How can a small protein grip a surface that is partly greasy and partly charged? The site on this target, a DUF3310 domain-containing protein, mixes nonpolar helical faces with a glycine-containing turn and several lysine and arginine side chains. A binder has to fit that shape while compensating any polar groups it cuts off from water.

The target sequence, possibly one domain of the protein: MAKTRVSSPPSVAAQPTDVVNHPTHYTAGGIECIDAIAAATTGLEGIEAACTANAIKYLWRWKRKNGPEDLRKARWYINHMLGDN

The starting design, a 93-residue minibinder: NEFEEAGRFFSSLSDEEIAEFLVNEENFEWFLKMAYKFLRKFANIKFSSLSPEEQAFVLYVIMIPDIIEPKDKEKAKRLEEFMDDFFYEMKNQ

Co-folded model of the target and the binder:
């Protein structure tokens, strides 16, 4: 149980604690969704990166979670990037 | 900067710890404010030009609805609707 004392928002004054292995780091037993998102978005600009990340997330999970609704959400983000919404 | 601090904070926690933190309404509202500020400020910045901690925060903004959903479906829904509404507003400008 690796619980830290997180009873309030983090201090914004803080500090040079290294975050050495995010978000491209990780996975046990295969590639994880967050790693796929990081790879796919590396060269993209903000809004395109965010839309691509959302589309990938919804495609990654749709069969185990919301089914066709997640496919529709993924399509929505793709269409947004195309200007078709 | 505050986005780097948020990225470090979430990166130090497991998914379960993140969900436990964000089911608190005050913490959830803090996270919504941070997500909104980020989306407005970094819309035109390449992901690769962000610091590693900023990159982590972006990815958590995307993934946190899935992380919190097992503990709080309503907050997960609110956060996904917030994201959808943000992008809808940008399209309709």
């Amino acid at each position: 149980m690796a619980k830290t004392r997180v009873s309030s928002p983090p201090s914004v004054a803080a500090q040079p604690t290294d975050v050495v292995n995010h978000p491209t780091h990780y996975t046990a037993g295969g590639i994880e969704c967050i790693d796929a998102i990081a790879a796919a978005t590396t060269g993209l600009e903000g809004i395109e990166a965010a839309c691509t990340a959302n589309a990938i997330k919804y495609l990654w999970r749709w069969k185990r979670k919301n089914g066709p609704e997640d496919l529709r959400k993924a399509r929505w983000y793709i269409n947004h990037m195309l200007g078709d919404n | 900067n505050e986005f780097e601090e948020a990225g470090r904070f979430f990166s130090s926690l497991s998914d379960e710890e993140i969900a436990e933190f964000l089911v608190n309404e005050e913490n959830f509202e803090w996270f919504l404010k941070m997500a909104y500020k980020f989306l407005r400020k970094f819309a035109n910045i390449k992901f690769s030009s962000l610091s590693p901690e900023e990159q982590a925060f972006v990815l958590y903004v995307i993934m946190i609805p899935d992380i919190i959903e097992p503990k709080d479906k309503e907050k997960a829904k609110r956060l996904e609707e917030f994201m959808d509404d943000f992008f809808y507003e940008m399209k309709n400008q």

All structures and outcomes here are predictions about the interface, untested by experiment. Each step makes its substitutions in the running best binder, initially the starting design, and is compared with it.

## Step 1: L13I

What happens when a loop leucine becomes its isomer? L13I leaves the modelled chance of binding about the same. Neither version can be placed reliably on the target, so no contacts explain the result.

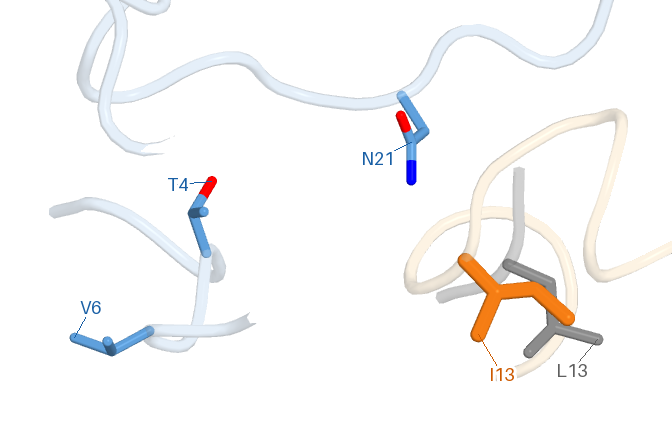
L13I with target T4, V6 and N21, showing the old side chain in gray, the new in orange and target residues in blue. Only one of the repeated predictions is pictured each time, with dashes for its possible hydrogen bonds; the text goes by what most predictions agree on, which may be fewer bonds.

## Step 2: E69K and F86L

How does a charge reversal in helix 4 fare alongside the loss of a ring in helix 5? With E69K and F86L, the model finds binding less likely. The pose remains uncertain, and neither substitution can be singled out.

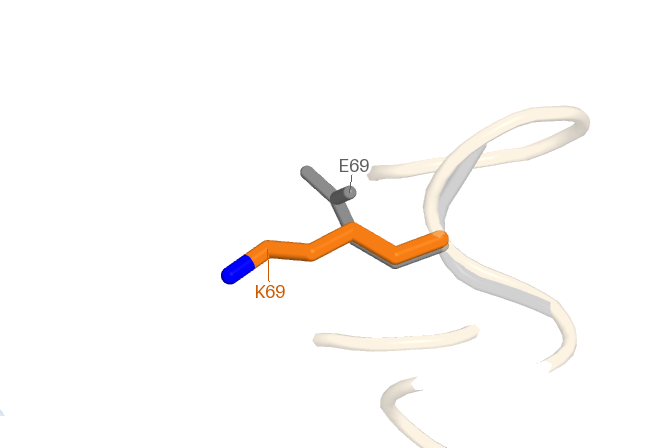
E69K, with the old binder overlaid on the new pose and no target residue close enough to draw.

## Step 3: F9L and I45Q

What follows from a smaller side chain in helix 1 and a polar one in a loop? F9L with I45Q makes little difference to the prediction. There is still no dependable pose to interpret.

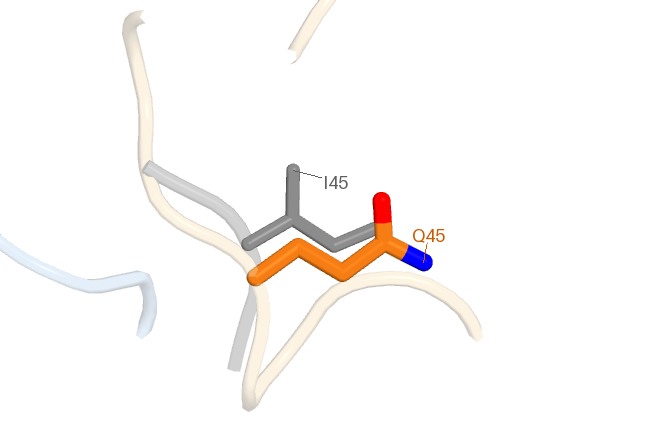
I45Q, with no target residue within drawing range.

## Step 4: K46P and F47I

How do proline and isoleucine do side by side in that loop? By the model, binding is about as likely with K46P and F47I as without. The placement stays unresolved, and the starting design remains the running best.

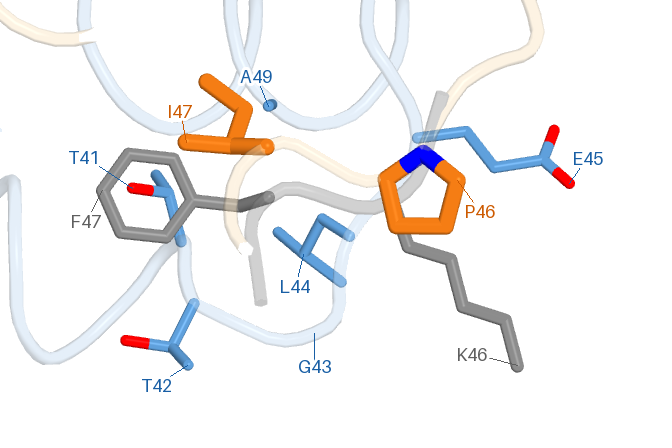
F47I and K46P with target T41 through E45 and A49.

## Step 5: V58F and F87L

What if helix 4 gains an aromatic ring while helix 5 loses one? V58F with F87L is far more likely to bind, by the model, and becomes the running best.

A credible pose appears. Binder F58 lies on target A49, A50 and A53, whose small side chains plausibly leave room for a ring. Binder L87 nestles among target I47, C51, W76, Y77 and H80. Both cover largely nonpolar surface, and the credit cannot be divided.

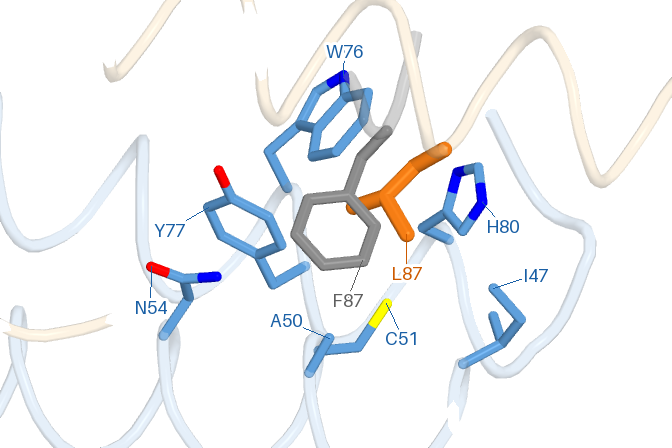
F87L among target I47, C51, W76, Y77 and H80.

## Step 6: F47I

What does F47I do alone in this background? Predicted binding becomes far more likely, and the substitution is kept.

Binder F47 rested against target T41, whereas the isoleucine meets target T42 and A49, keeping the backbone hydrogen bond to target L44. Binder K46 now reaches target G43, and binder F58 trades target A53 for T41. The compact branched side chain may let loop and helix settle together. Step 4 showed no such benefit, perhaps because it included K46P or lacked the substitutions of step 5.

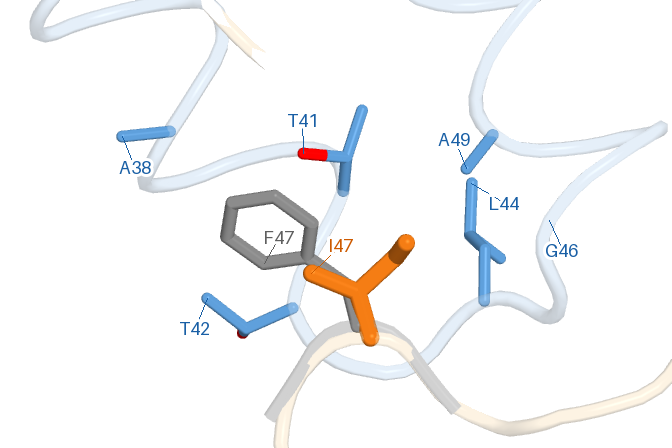
F47I with target T41, T42, L44 and A49.

## Step 7: F58L

How does leucine compare with phenylalanine at this helix 4 position? The model rates F58L far less likely to bind, so F58 stays.

The ring spanned target T41, A49 and A50, while leucine only grazes A49. Binder K46 also loses target G43. Being nonpolar is apparently insufficient here, and the patch seems to need the ring's breadth.

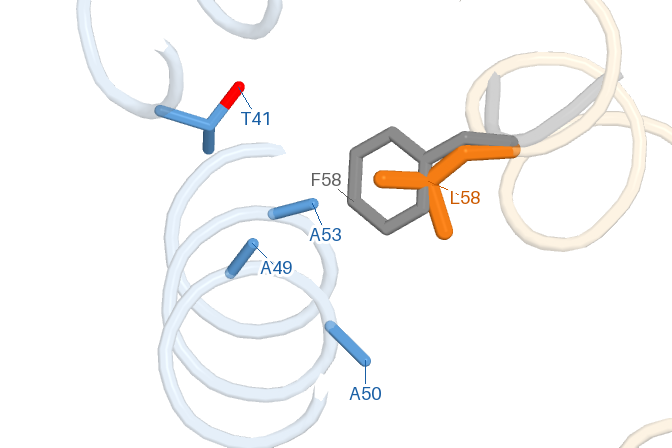
F58L with target T41, A49, A50 and A53.

## Step 8: S48Q

What comes of lengthening a polar side chain in the loop? S48Q leaves the predicted likelihood of binding essentially unchanged and is not kept.

Both residues touch target T42 and form a backbone-to-backbone hydrogen bond with it. Only serine adds a side-chain bond to that backbone, which therefore appears dispensable.

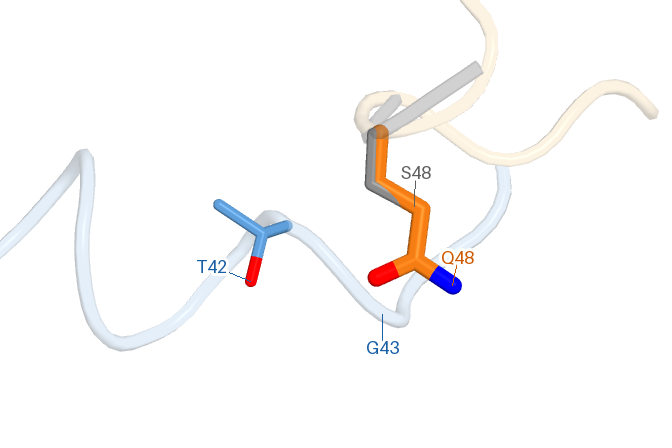
S48Q beside target T42 and G43.

## Step 9: L59S and E80D

What is the effect of shorter side chains in helices 4 and 5? L59S with E80D lowers the modelled chance of binding and is dropped.

Binder L59 covered target I34, I37 and A38, but serine reaches only I34. Binder D80 keeps the salt bridge to target K73 without glutamate's hydrogen bond to target Y58. Either loss could matter, as could the accompanying shift in pose.

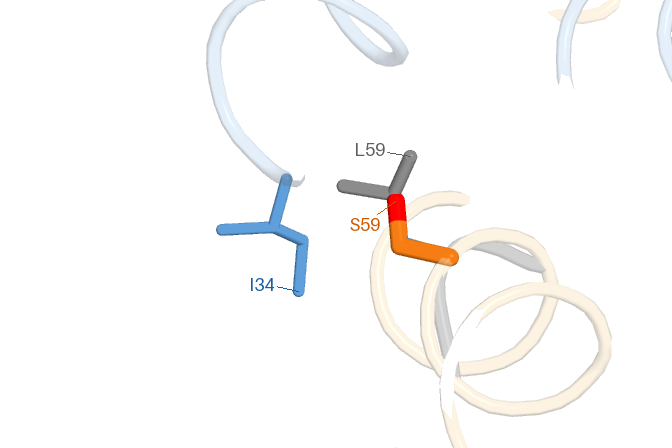
L59S with target I34, the old binder overlaid on the new pose.

## Step 10: K46R and K91M

What if a loop lysine becomes arginine and a helix 5 lysine becomes methionine? Binding is less likely with K46R and K91M, by the model, so both lysines stay.

Binder R46 still meets target G43. Binder M91 lies against target I47, C51, H80 and M81, where lysine only brushed H80. Elsewhere, binder E80 gains salt bridges but loses its bond to target Y58, and binder I62 and M83 lose target N54 and Y77, respectively. These mixed changes do not clearly explain the decline.

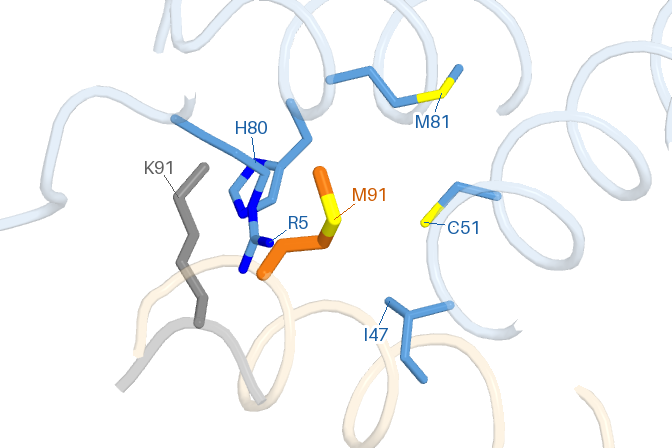
K91M with target I47, C51, H80 and M81, the old binder overlaid on the new pose.

## Step 11: I47E and D66Q

How does adding an acid to the loop while removing one from helix 4 play out? I47E with D66Q is predicted to be far less likely to bind and is discarded.

Binder E47 holds no lasting contact, and in the shifted pose binder F42 and A43 lose their backbone bonds to the target. Neutral binder Q66 still touches target K57 but lacks aspartate's salt bridges to target K57, R61 and K65. Nonpolar fit and charge pairing both suffer, so either could be responsible.

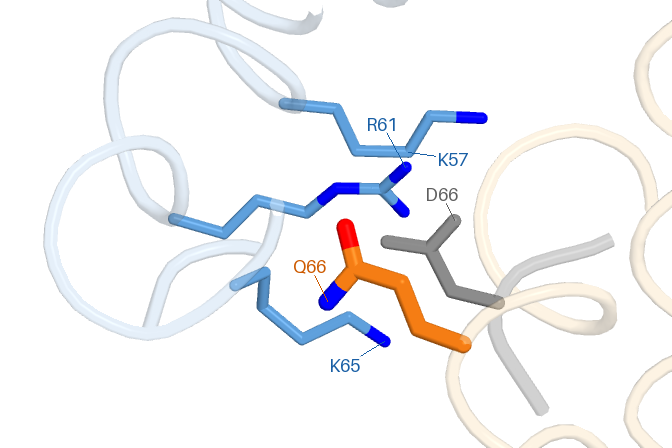
D66Q with target K57, R61 and K65.

## Step 12: L59D and P65D

What do two more aspartates in helix 4 do? L59D and P65D make binding far less likely in the model, and neither is kept.

Binder D59 forms a salt bridge with target R5 but gives up target I37 and A38. Binder D65 pairs with target K57 as binder D66 loses that bridge. Binder I47 and F58 also lose target T42 and T41, respectively. The new charge pairs seem a poor exchange for the lost packing.

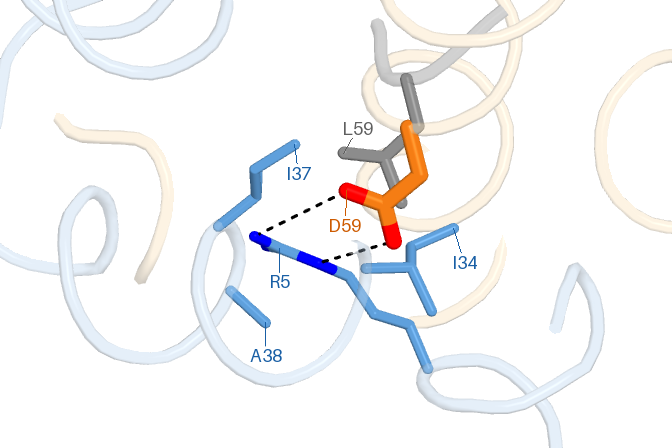
L59D with target R5, I34, I37 and A38.

## Step 13: P65S

What happens when the same proline becomes serine? P65S is less likely to bind, by the model, so proline remains.

Serine hydrogen-bonds to target K57, which proline scarcely reached, and binder D84 gains a bond to target Y77. However, binder D66 again loses its salt bridge to target K57. Both replacements at 65 may divert that lysine or alter a local shape set by proline.

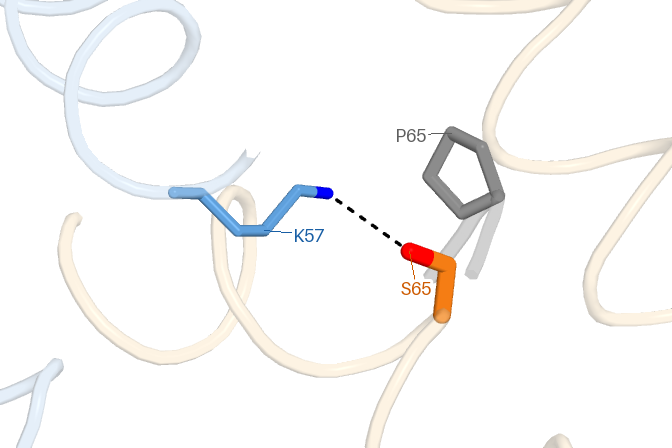
P65S beside target K57.

## Step 14: F42I and Y88E

What results from replacing aromatic residues in helices 3 and 5? The model finds F42I with Y88E more likely to bind, and the pair is carried forward.

Binder I42 keeps the backbone bond to target G46 and now also rests against it. Binder E88 lies against target W76, where tyrosine had no stable contact. As the pose shifts, binder I47 gains target T41 and binder D84 bonds to target Y77, though binder I62 loses target N54. A closer fit at either substitution could explain the gain.

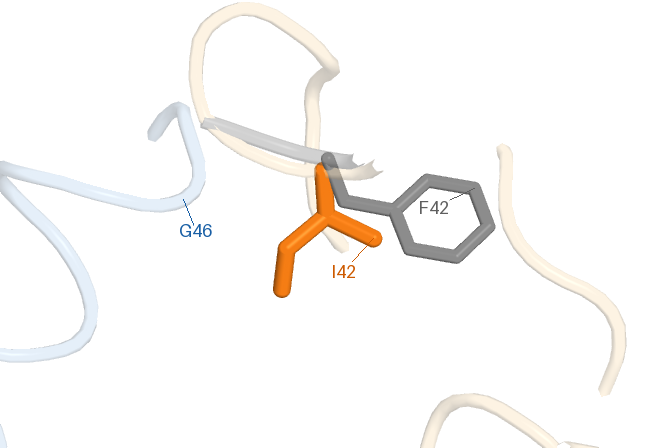
F42I with target G46, the old binder overlaid on the new pose.

## Step 15: S12D and F21V

How does the design respond to changes in helices 1 and 2? S12D with F21V is about as likely to bind, by the model, and is not adopted. The pose shifts, but binder D12 only skims target R5, and neither residue at 21 engages the target steadily.

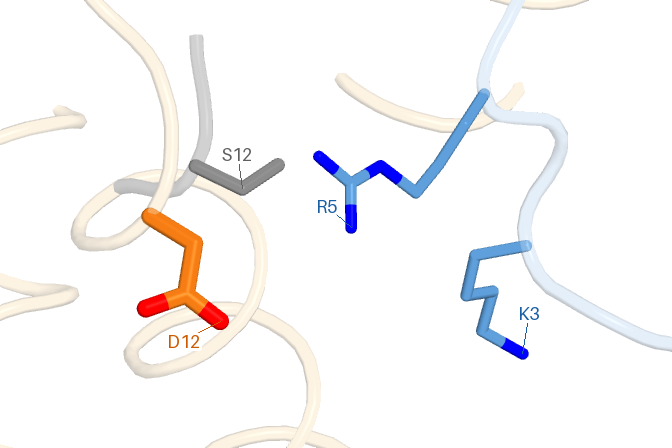
S12D with target K3 and R5.

## Step 16: R8K and A43R

What if helix 1 loses an arginine and helix 3 gains one? The prediction holds level with R8K and A43R, leaving the running best in place.

Binder position 8 has no persistent contact either way. Despite a shifted pose, binder R43 keeps alanine's backbone bonds to target G46 and I47 and its packing against the latter. Reliance on backbone may explain this tolerance.

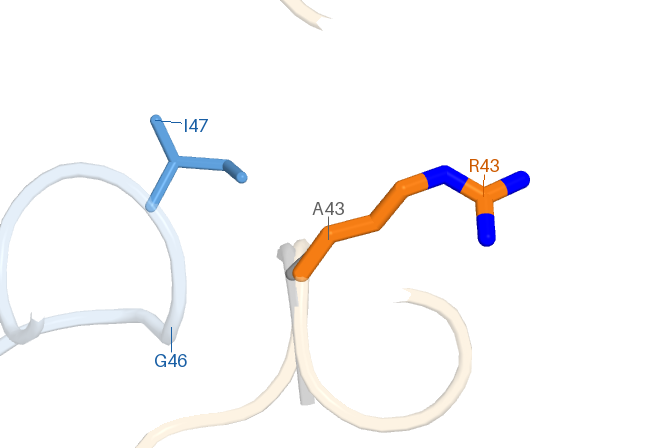
A43R with target G46 and I47.

## Step 17: S12D

What does S12D do by itself? The modelled chance of binding barely moves, and serine stays. Although the pose shifts, neither residue holds on to the target, consistent with a position outside the main interface.

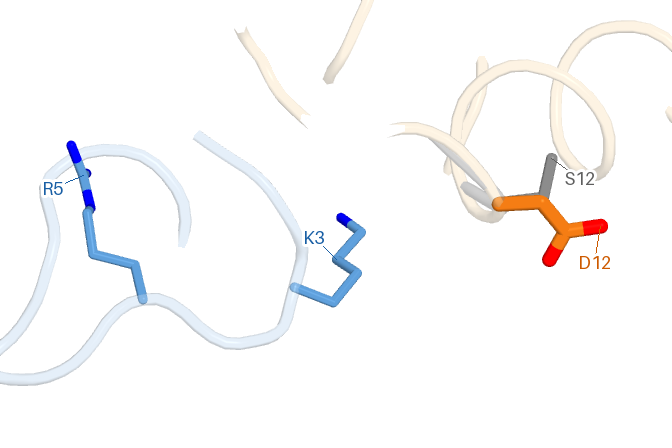
S12D, drawn with target K3 and R5.

## Step 18: I45N and I47F

What happens when the loop's isoleucines become asparagine and phenylalanine? By the model, I45N with I47F is far less likely to bind, and the pair is rejected.

Binder N45 loses the backbone bond to target G46. Binder F47 touches target T41 and L44 but loses T42, A49 and the bond to L44. The pose shifts, and binder A43 and S48 lose backbone bonds too. Step 6 suggests that the ring fits poorly, though I45N may contribute.

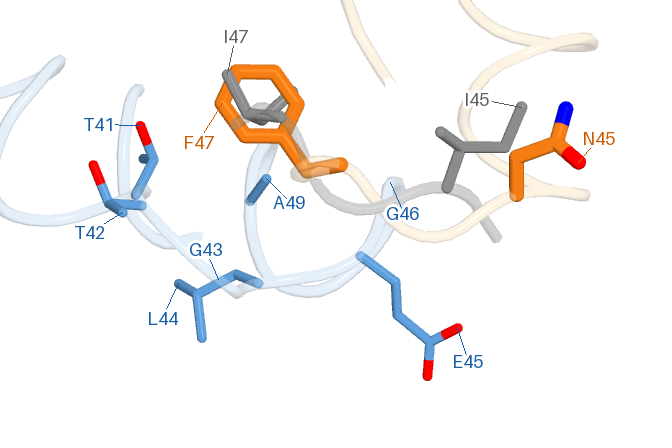
I47F and I45N with target T41 through G46 and A49.

## What this target wants

The overall best is the design from step 14, carrying F42I, F47I, V58F, F87L and Y88E. Its interface is confidently predicted, and the model finds it far more likely to bind than the start.

Its sequence: NEFEEAGRFFSSLSDEEIAEFLVNEENFEWFLKMAYKFLRKIANIKISSLSPEEQAFFLYVIMIPDIIEPKDKEKAKRLEEFMDDFLEEMKNQ

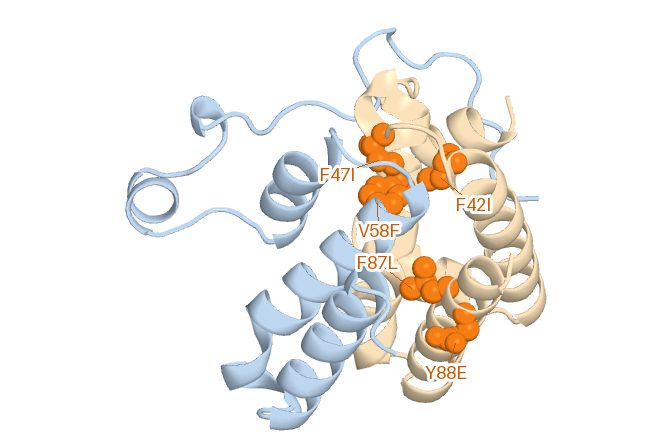
The final complex, with the target pale blue, the binder pale orange and side chains that differ from the start as orange spheres.

The predictions favor a binder segment from 42 to 48 whose backbone hydrogen-bonds to target T42, L44, G46 and I47. Within it, position 47 does best with compact, nonpolar isoleucine, while 43 and 48 tolerate longer side chains.

In helix 4, they favor a broad aromatic ring at 58 over target T41, A49 and A50, and proline at 65. Paired substitutions suggest, less directly, leucine at 59 against target I34, I37 and A38, an acid at 66 facing target K57 and R61, and leucine at 87 beside target W76, Y77 and H80. Binder I42 and E88 are supported only together.

The variants to avoid, by the model, put a ring or an acid at 47, shrink 58, make 59 or 65 polar, or remove the charge at 66. Added salt bridges and hydrogen bonds do not ensure a better prediction when established contacts are lost along the way.